Q: The target is a fibronectin type-III domain-containing protein from Flavobacteriaceae.

Target sequence: MKRWILCLSLLCFSCDDITEVEDISEETLVVLAPVNDAVVITNNLTFTWEGVEAAETYHLQIATPNFASAVQIVKDTTLNTTSFATTLNNNSYQWRVRAEKSGYHTTYTTQNFRVEE

Starting binder: GPLDVEVTLKPGESKTVPVFDGKYRVTLSLIESEPKVAELKVKYERDGKEPVFQQRYRIGSPVLMDVENGLKLRISVESFNPKDKAVTLRVTQ

This is the structural model for those sequences.
Amino acid sequence: MKRWILCLSLLCFSCDDITEVEDISEETLVVLAPVNDAVVITNNLTFTWEGVEAAETYHLQIATPNFASAVQIVKDTTLNTTSFATTLNNNSYQWRVRAEKSGYHTTYTTQNFRVEE
Amino acid sequence: GPLDVEVTLKPGESKTVPVFDGKYRVTLSLIESEPKVAELKVKYERDGKEPVFQQRYRIGSPVLMDVENGLKLRISVESFNPKDKAVTLRVTQ
């Protein structure tokens, strides 16, 4: 009596449902406003950037006059939005923002601007 | 290709400018104007997204900059006309 073993070895298929964290470190974050060298003449500002698809949060900082020679870090905040509104005194500033996901992040995108109420 | 366009708006007016050979579009809206100030709302339709921002700018200030395939887009506030409160914006690429 010959027994047919219908043992079909399932081919090992690639698992398309991966729980790996997406590495966003090579993505570039695009800043929309204020752009470099903008002169904004109100103390109420909105900072706007384009979202990075996989991002969970954004880390935004504002320094006066700039980060390299900062007298003050005026804002240092983590956001889950693509805009941030705040009040700033008249001064020269530098701001930067990066996208973040699970320990990975983009480089900071950095702009200089001035406030002249 | 190259672009150098002036857009003149009175308060309450809007204009849409095609950029990057018509691949993207910028809608410029003048909300308010004063001799030294333009309040602008900008909608930038790019890459299937439409980011919107609104700020008050000094005359002469840049408003929007972008780069696509080595082409640089710049939009800036050029001038104010006191006769009709019109603001002229310059769009270059």

A: All structures and binding effects here are computed, and experiments would be needed to confirm them.

Q: The first trial makes the changes Y57→M/P62→D, in the binder's fifth strand and the loop after it. What happens?

A: Predicted affinity falls. Neither the starting binder nor this variant can be placed reliably on the target, so no contact explains the loss. The starting sequence remains the template.

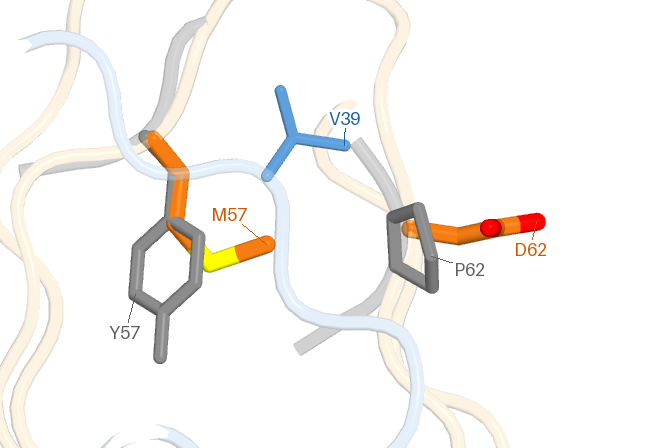
Y57→M/P62→D near target V39, with the old binder overlaid on the new pose, old side chains in gray, new ones in orange and target residues in blue. The close-ups each come from a single predicted structure, whose polar contacts are dashed; some don't hold up in repeat predictions, and the text doesn't count them.

Q: What about the reverse assignment, Y57→D/P62→M?

A: This is also predicted to weaken binding. The binder's placement stays uncertain, leaving the cause unclear, and the template is unchanged.

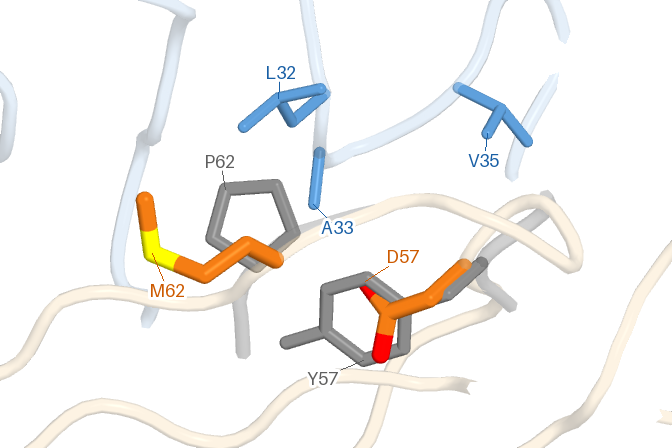
Y57→D/P62→M near target L32, A33 and V35, with the old binder overlaid on the new pose.

Q: What does M65→E do in the sixth strand?

A: It brings a large predicted gain and becomes the template. The binder now has a defined pose, although E65 itself only grazes target V35. That hardly explains the gain; a charged side chain here may instead favor one docking arrangement over others.

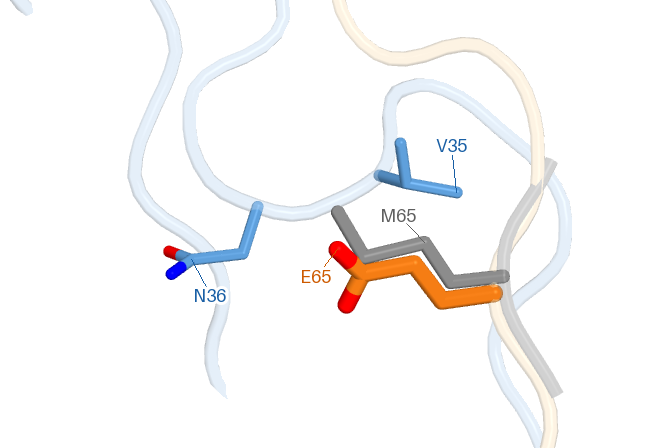
M65→E beside target V35 and N36.

Q: And P51→A/R58→K, both in the fifth strand?

A: Predicted binding is weaker, so neither is kept. Binder P51 rests against target L32, which alanine scarcely reaches. K58 preserves the arginine's backbone hydrogen bond with target V39 and salt bridge with E116, and no longer sits close to the like-charged target R114. Reduced contact with L32 is a plausible cause, though the changes are not separated.

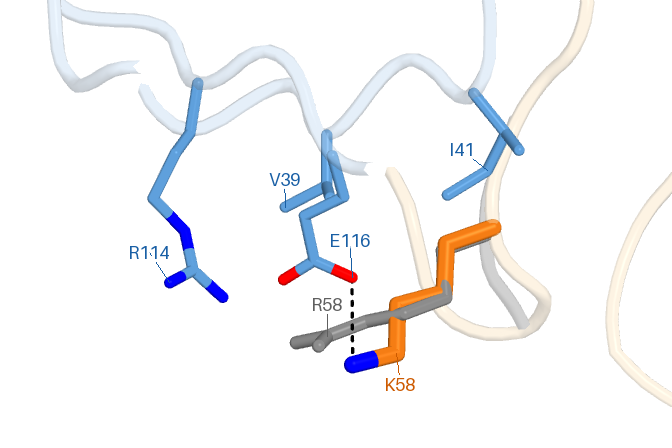
R58→K with target V39, I41, R114 and E116.

Q: How do the conservative changes R56→K/Y57→F fare in that strand?

A: Predicted affinity falls sharply, and the template stands. Binder R56 pairs backbone to backbone with target I41 and makes a further hydrogen bond to that residue's main chain. Lysine keeps the pairing but loses the extra bond. Position 57 makes only light contact with either ring, while binder Q55 and S61 slip off target V40 and V39.

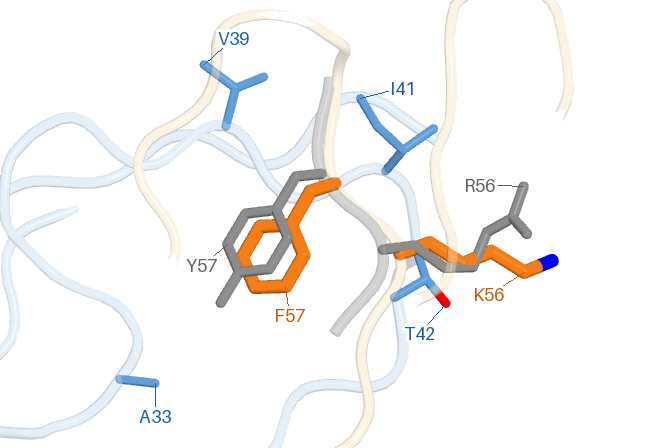
R56→K/Y57→F with target A33, V39, I41 and T42.

Q: What follows from P51→K/L64→F, in the fifth and sixth strands?

A: Predicted affinity rises, and both enter the template. K51 still lies against target L32 and adds hydrogen bonds to target T82 and the backbone of W49, which proline's side chain cannot make. F64 presses on L32, where leucine only brushed it, and binder E65 gains a backbone hydrogen bond with L32. Either change could contribute.

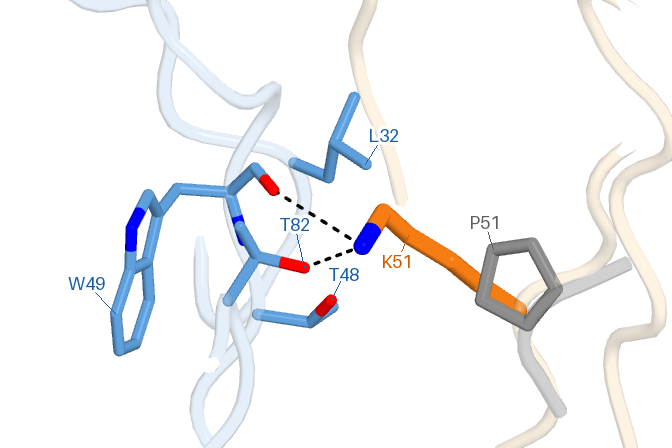
P51→K with target L32, T48, W49 and T82, with the old binder overlaid on the new pose.

Q: What is the result of R56→W/E65→K?

A: A predicted loss, so the template stays. Tryptophan lies against target I41 and T42 but lacks the arginine's extra bond to the I41 backbone. K65 keeps the glutamate's contacts and adds a hydrogen bond to target Q111. Elsewhere, binder R46 loses its salt bridge with target E50. The lost polar links may outweigh the new contacts.

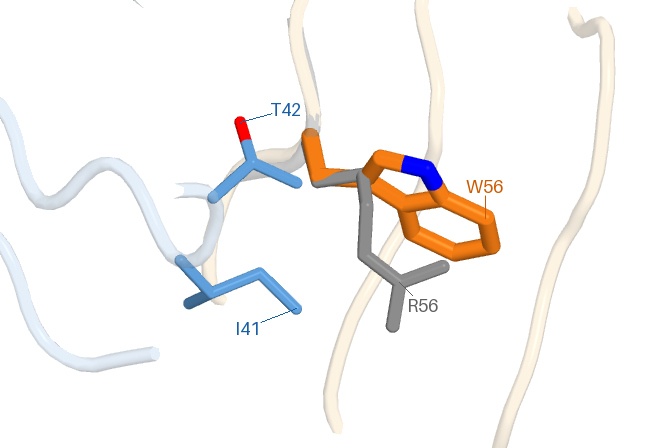
R56→W with target I41 and T42.

Q: How about R56→M/Y57→A?

A: Predicted binding is much weaker, and the variant, which has no dependable pose, is dropped. In the template, binder R56 bonds to target I41 and Y57 leans on target V40. Methionine cannot donate a side-chain hydrogen bond and alanine has little reach, so both contacts may suffer.

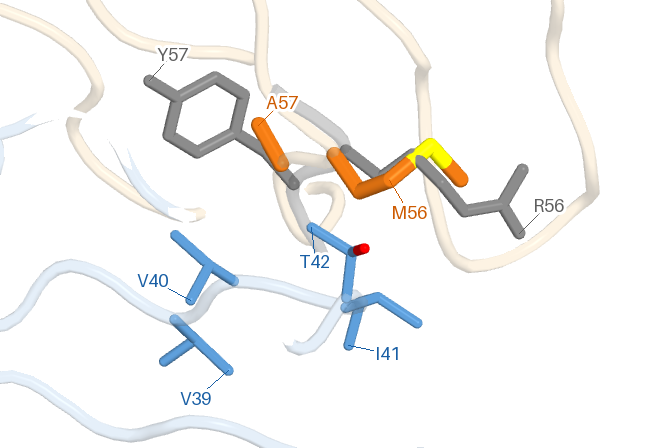
R56→M/Y57→A near target V39, V40, I41 and T42, with the variant overlaid on the earlier pose.

Q: What comes of P62→D/F64→L?

A: A large predicted loss, again with uncertain docking, and neither is adopted. Binder P62 nestles against target V35, D37 and A38, while F64 covers target L32. Aspartate would bring negative charge near D37, and leucine offers less surface to L32, but their effects cannot be told apart.

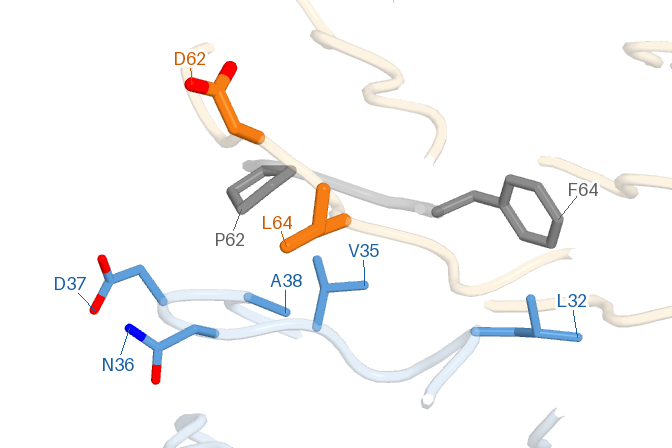
P62→D/F64→L near target L32, V35, N36, D37 and A38, with the variant overlaid on the earlier pose.

Q: The next trial pairs R56→I/D66→T, the latter in the sixth strand. How does it do?

A: It is predicted to weaken binding greatly, leaving the template in place. Isoleucine keeps the backbone pairing with target I41 but loses the extra hydrogen bond. T66 removes a negative charge near target E50, yet only skims L32, which the aspartate touches firmly. Binder E65 also loses its backbone bond with L32, suggesting that both strands sit less securely.

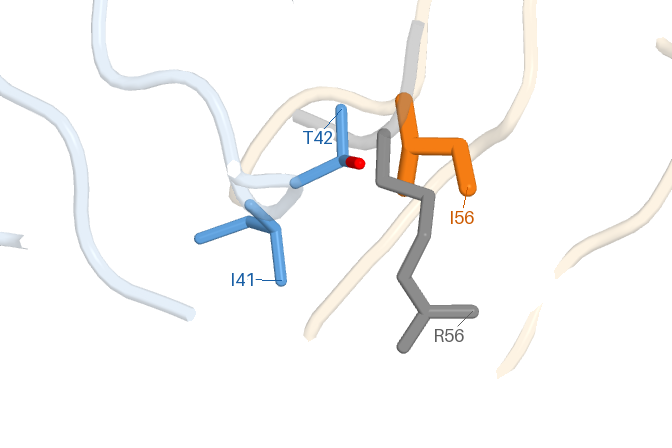
R56→I with target I41 and T42.

Q: What about K51→A/D66→E?

A: Predicted affinity falls, and both are discarded. Alanine still touches target L32 but cannot hydrogen-bond to W49 or T82. The longer E66 leaves L32 and merely grazes target V30, while binder Y57 comes off target V40. Either change may be responsible.

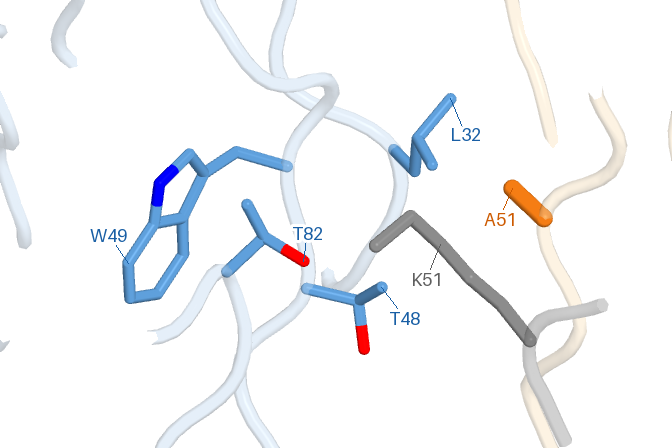
K51→A with target L32, T48, W49 and T82.

Q: And two hydrophobic replacements, K51→L/P62→I?

A: They give a large predicted loss and no reliable pose, so the template holds. Leucine cannot supply the lysine's hydrogen bonds to target W49 and T82. Isoleucine lacks proline's backbone constraint, which may shape the binder loop against target V35, D37 and A38.

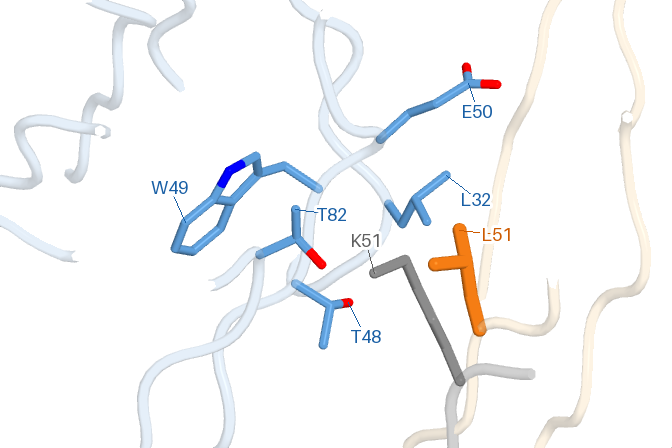
K51→L with target L32, T48, W49, E50 and T82.

Q: What do two arginines, K51→R/Y57→R, do?

A: Predicted binding is far weaker, and neither is retained. R51 keeps the lysine's contacts and adds a salt bridge with target E50, and R57 still touches target V40, so these contacts do not explain the result. Binder Q55 and S61 do lose their packing against target V40 and V39, perhaps because arginine supports that stretch less well than tyrosine.

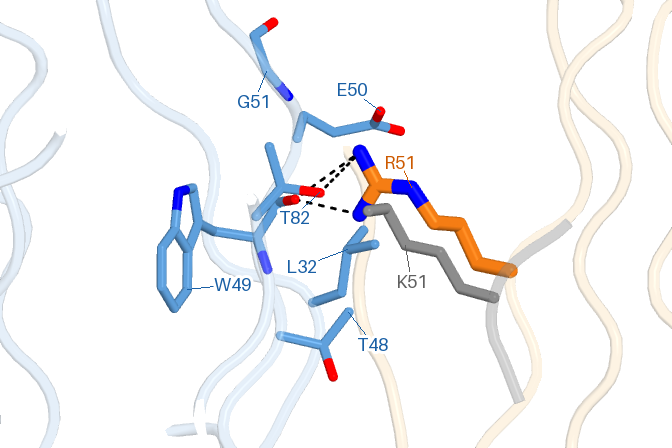
K51→R with target L32, T48, W49, E50, G51 and T82.

Q: How does P62→D/D66→G turn out?

A: Predicted affinity drops steeply, and the template is unchanged. D62 only brushes target V35, N36 and A38, replacing proline's close fit. G66 gives up the contact with target L32, and glycine may also loosen the strand. Removing the like charge near target E50 does not compensate.

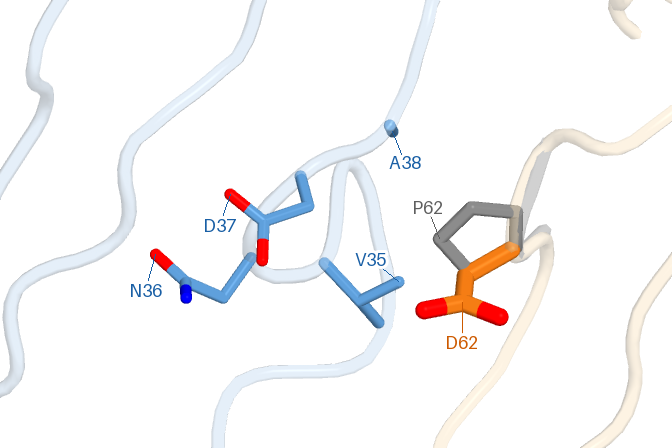
P62→D with target V35, N36, D37 and A38.

Q: What happens with F53→L/V63→I, in the fifth and sixth strands?

A: The pair is predicted to strengthen binding and becomes the template. Binder F53 touches target A33, T46 and T48, whereas leucine keeps only T48. I63, like the valine, just skims target L32, A33 and V35. Binder K51 gains contact with T48 and binder V67 with target V30, so the strands may settle more closely, though neither change can be credited alone.

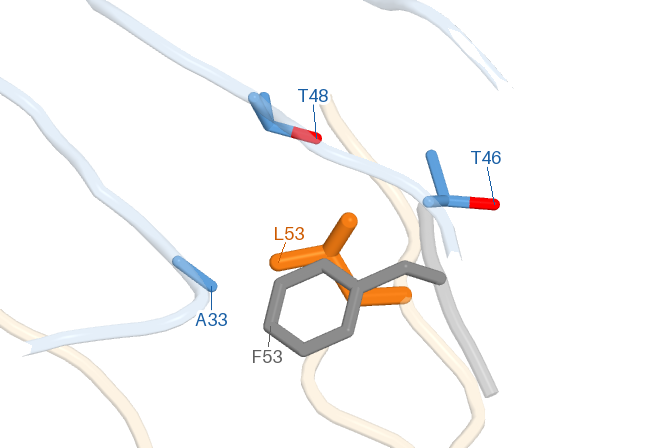
F53→L with target A33, T46 and T48.

Q: What about R46→L/R56→L, in the fourth and fifth strands?

A: There is a large predicted loss, and both arginines stay. Binder R46 forms a salt bridge with target E50, while leucine makes no lasting contact there. L56 keeps the backbone pairing with target I41 but not the extra bond. Both sites appear to benefit from arginine's long, polar side chain.

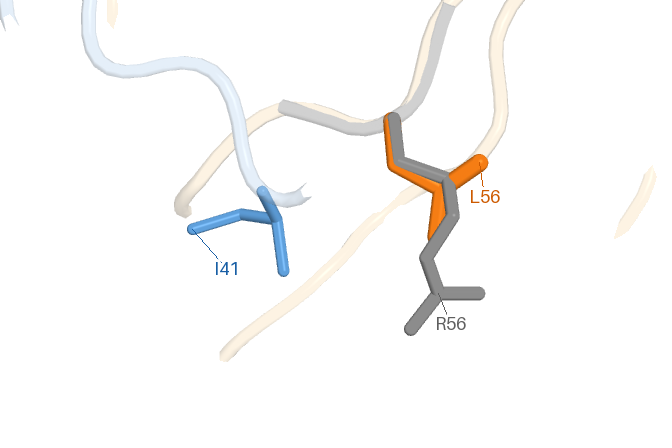
R56→L beside target I41.

Q: And R58→Q/S61→V, in the fifth strand and the following loop?

A: Predicted affinity falls greatly and the pose becomes uncertain, so the template remains. Neutral glutamine cannot reproduce the salt bridge from binder R58 to target E116. Valine lacks the hydroxyl with which S61 probably bonds to the backbone of target V39. Either loss could unsettle the interface.

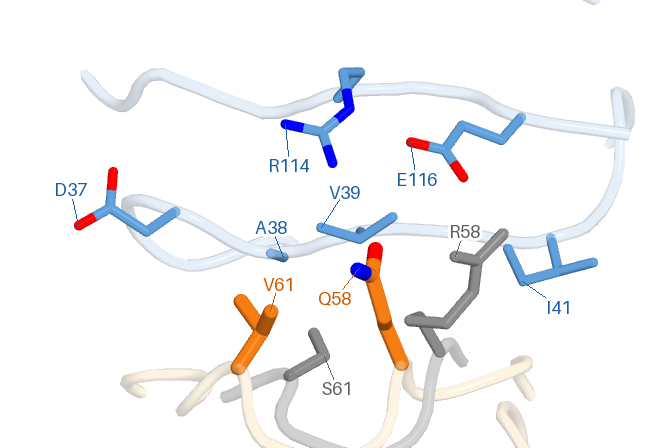
R58→Q/S61→V near target D37, A38, V39, I41, R114 and E116, with the variant overlaid on the earlier pose.

Q: What does R46→N/D66→E give?

A: Much weaker predicted binding, and it is set aside. N46 hydrogen-bonds to target E50 but cannot form a salt bridge. E66 loses the aspartate's packing against target L32 and E50 while keeping a negative charge nearby. Without the arginine, that repulsion may go unbalanced.

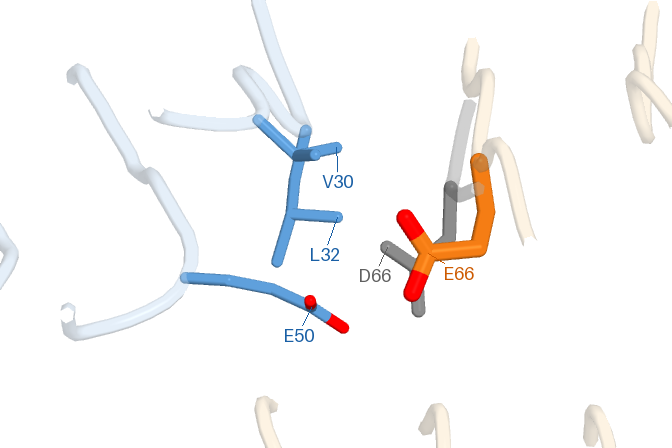
D66→E with target V30, L32 and E50.

Q: How does P62→S/I63→V fare?

A: It brings a large predicted loss and is not kept. Serine only grazes target V35, giving up proline's fit against V35, D37 and A38, while V63 makes the same light contacts as isoleucine. Binder L53 also leaves target T48, and R56 loses its extra bond to target I41. The loop change is the likelier cause, though it is not isolated.

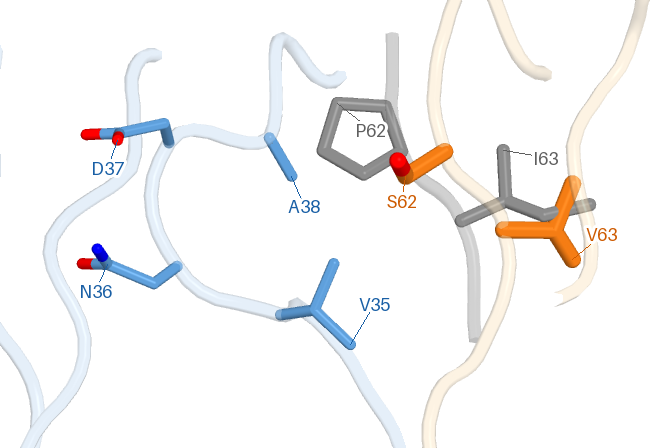
P62→S/I63→V with target V35, N36, D37 and A38.

Q: Which design is best overall?

A: The one carrying P51→K/F53→L/V63→I/L64→F/M65→E. Its predicted binding is far stronger than the starting binder's, and its interface is modelled with confidence.

Final binder: GPLDVEVTLKPGESKTVPVFDGKYRVTLSLIESEPKVAELKVKYERDGKEKVLQQRYRIGSPIFEDVENGLKLRISVESFNPKDKAVTLRVTQ

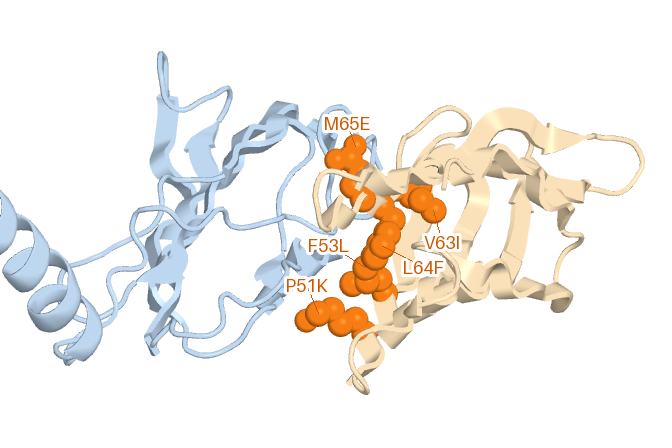
The final complex, with the target in pale blue, the binder in pale orange and side chains that differ from the start as orange spheres.

Q: What does this target want from a binder?

A: The predictions favor backbone pairing from two strands: binder R56 and R58 with target I41 and V39, and binder E65 with target L32. Glutamate at 65, in place of methionine, is the only change shown to help by itself; the other preferences are inferred from paired changes.

The modelled interface also uses long, positive side chains: binder R46 for target E50, R58 for target E116, R56 for the extra bond to the I41 backbone, and K51 for target T82. Nonpolar surfaces meet elsewhere, with binder F64 on target L32, Y57 on V40, L53 on T48 and P62 against V35, D37 and A38. Small polar residues suit binder positions 61 and 66, where serine bonds to the target V39 backbone and aspartate rests against target L32.

The predictions argue against replacing binder R56, Y57 or P62, even conservatively, and against removing the charge at 46 or 58. Binder D66 also seems best left alone despite its proximity to target E50, since every variant replacing it has weaker predicted binding.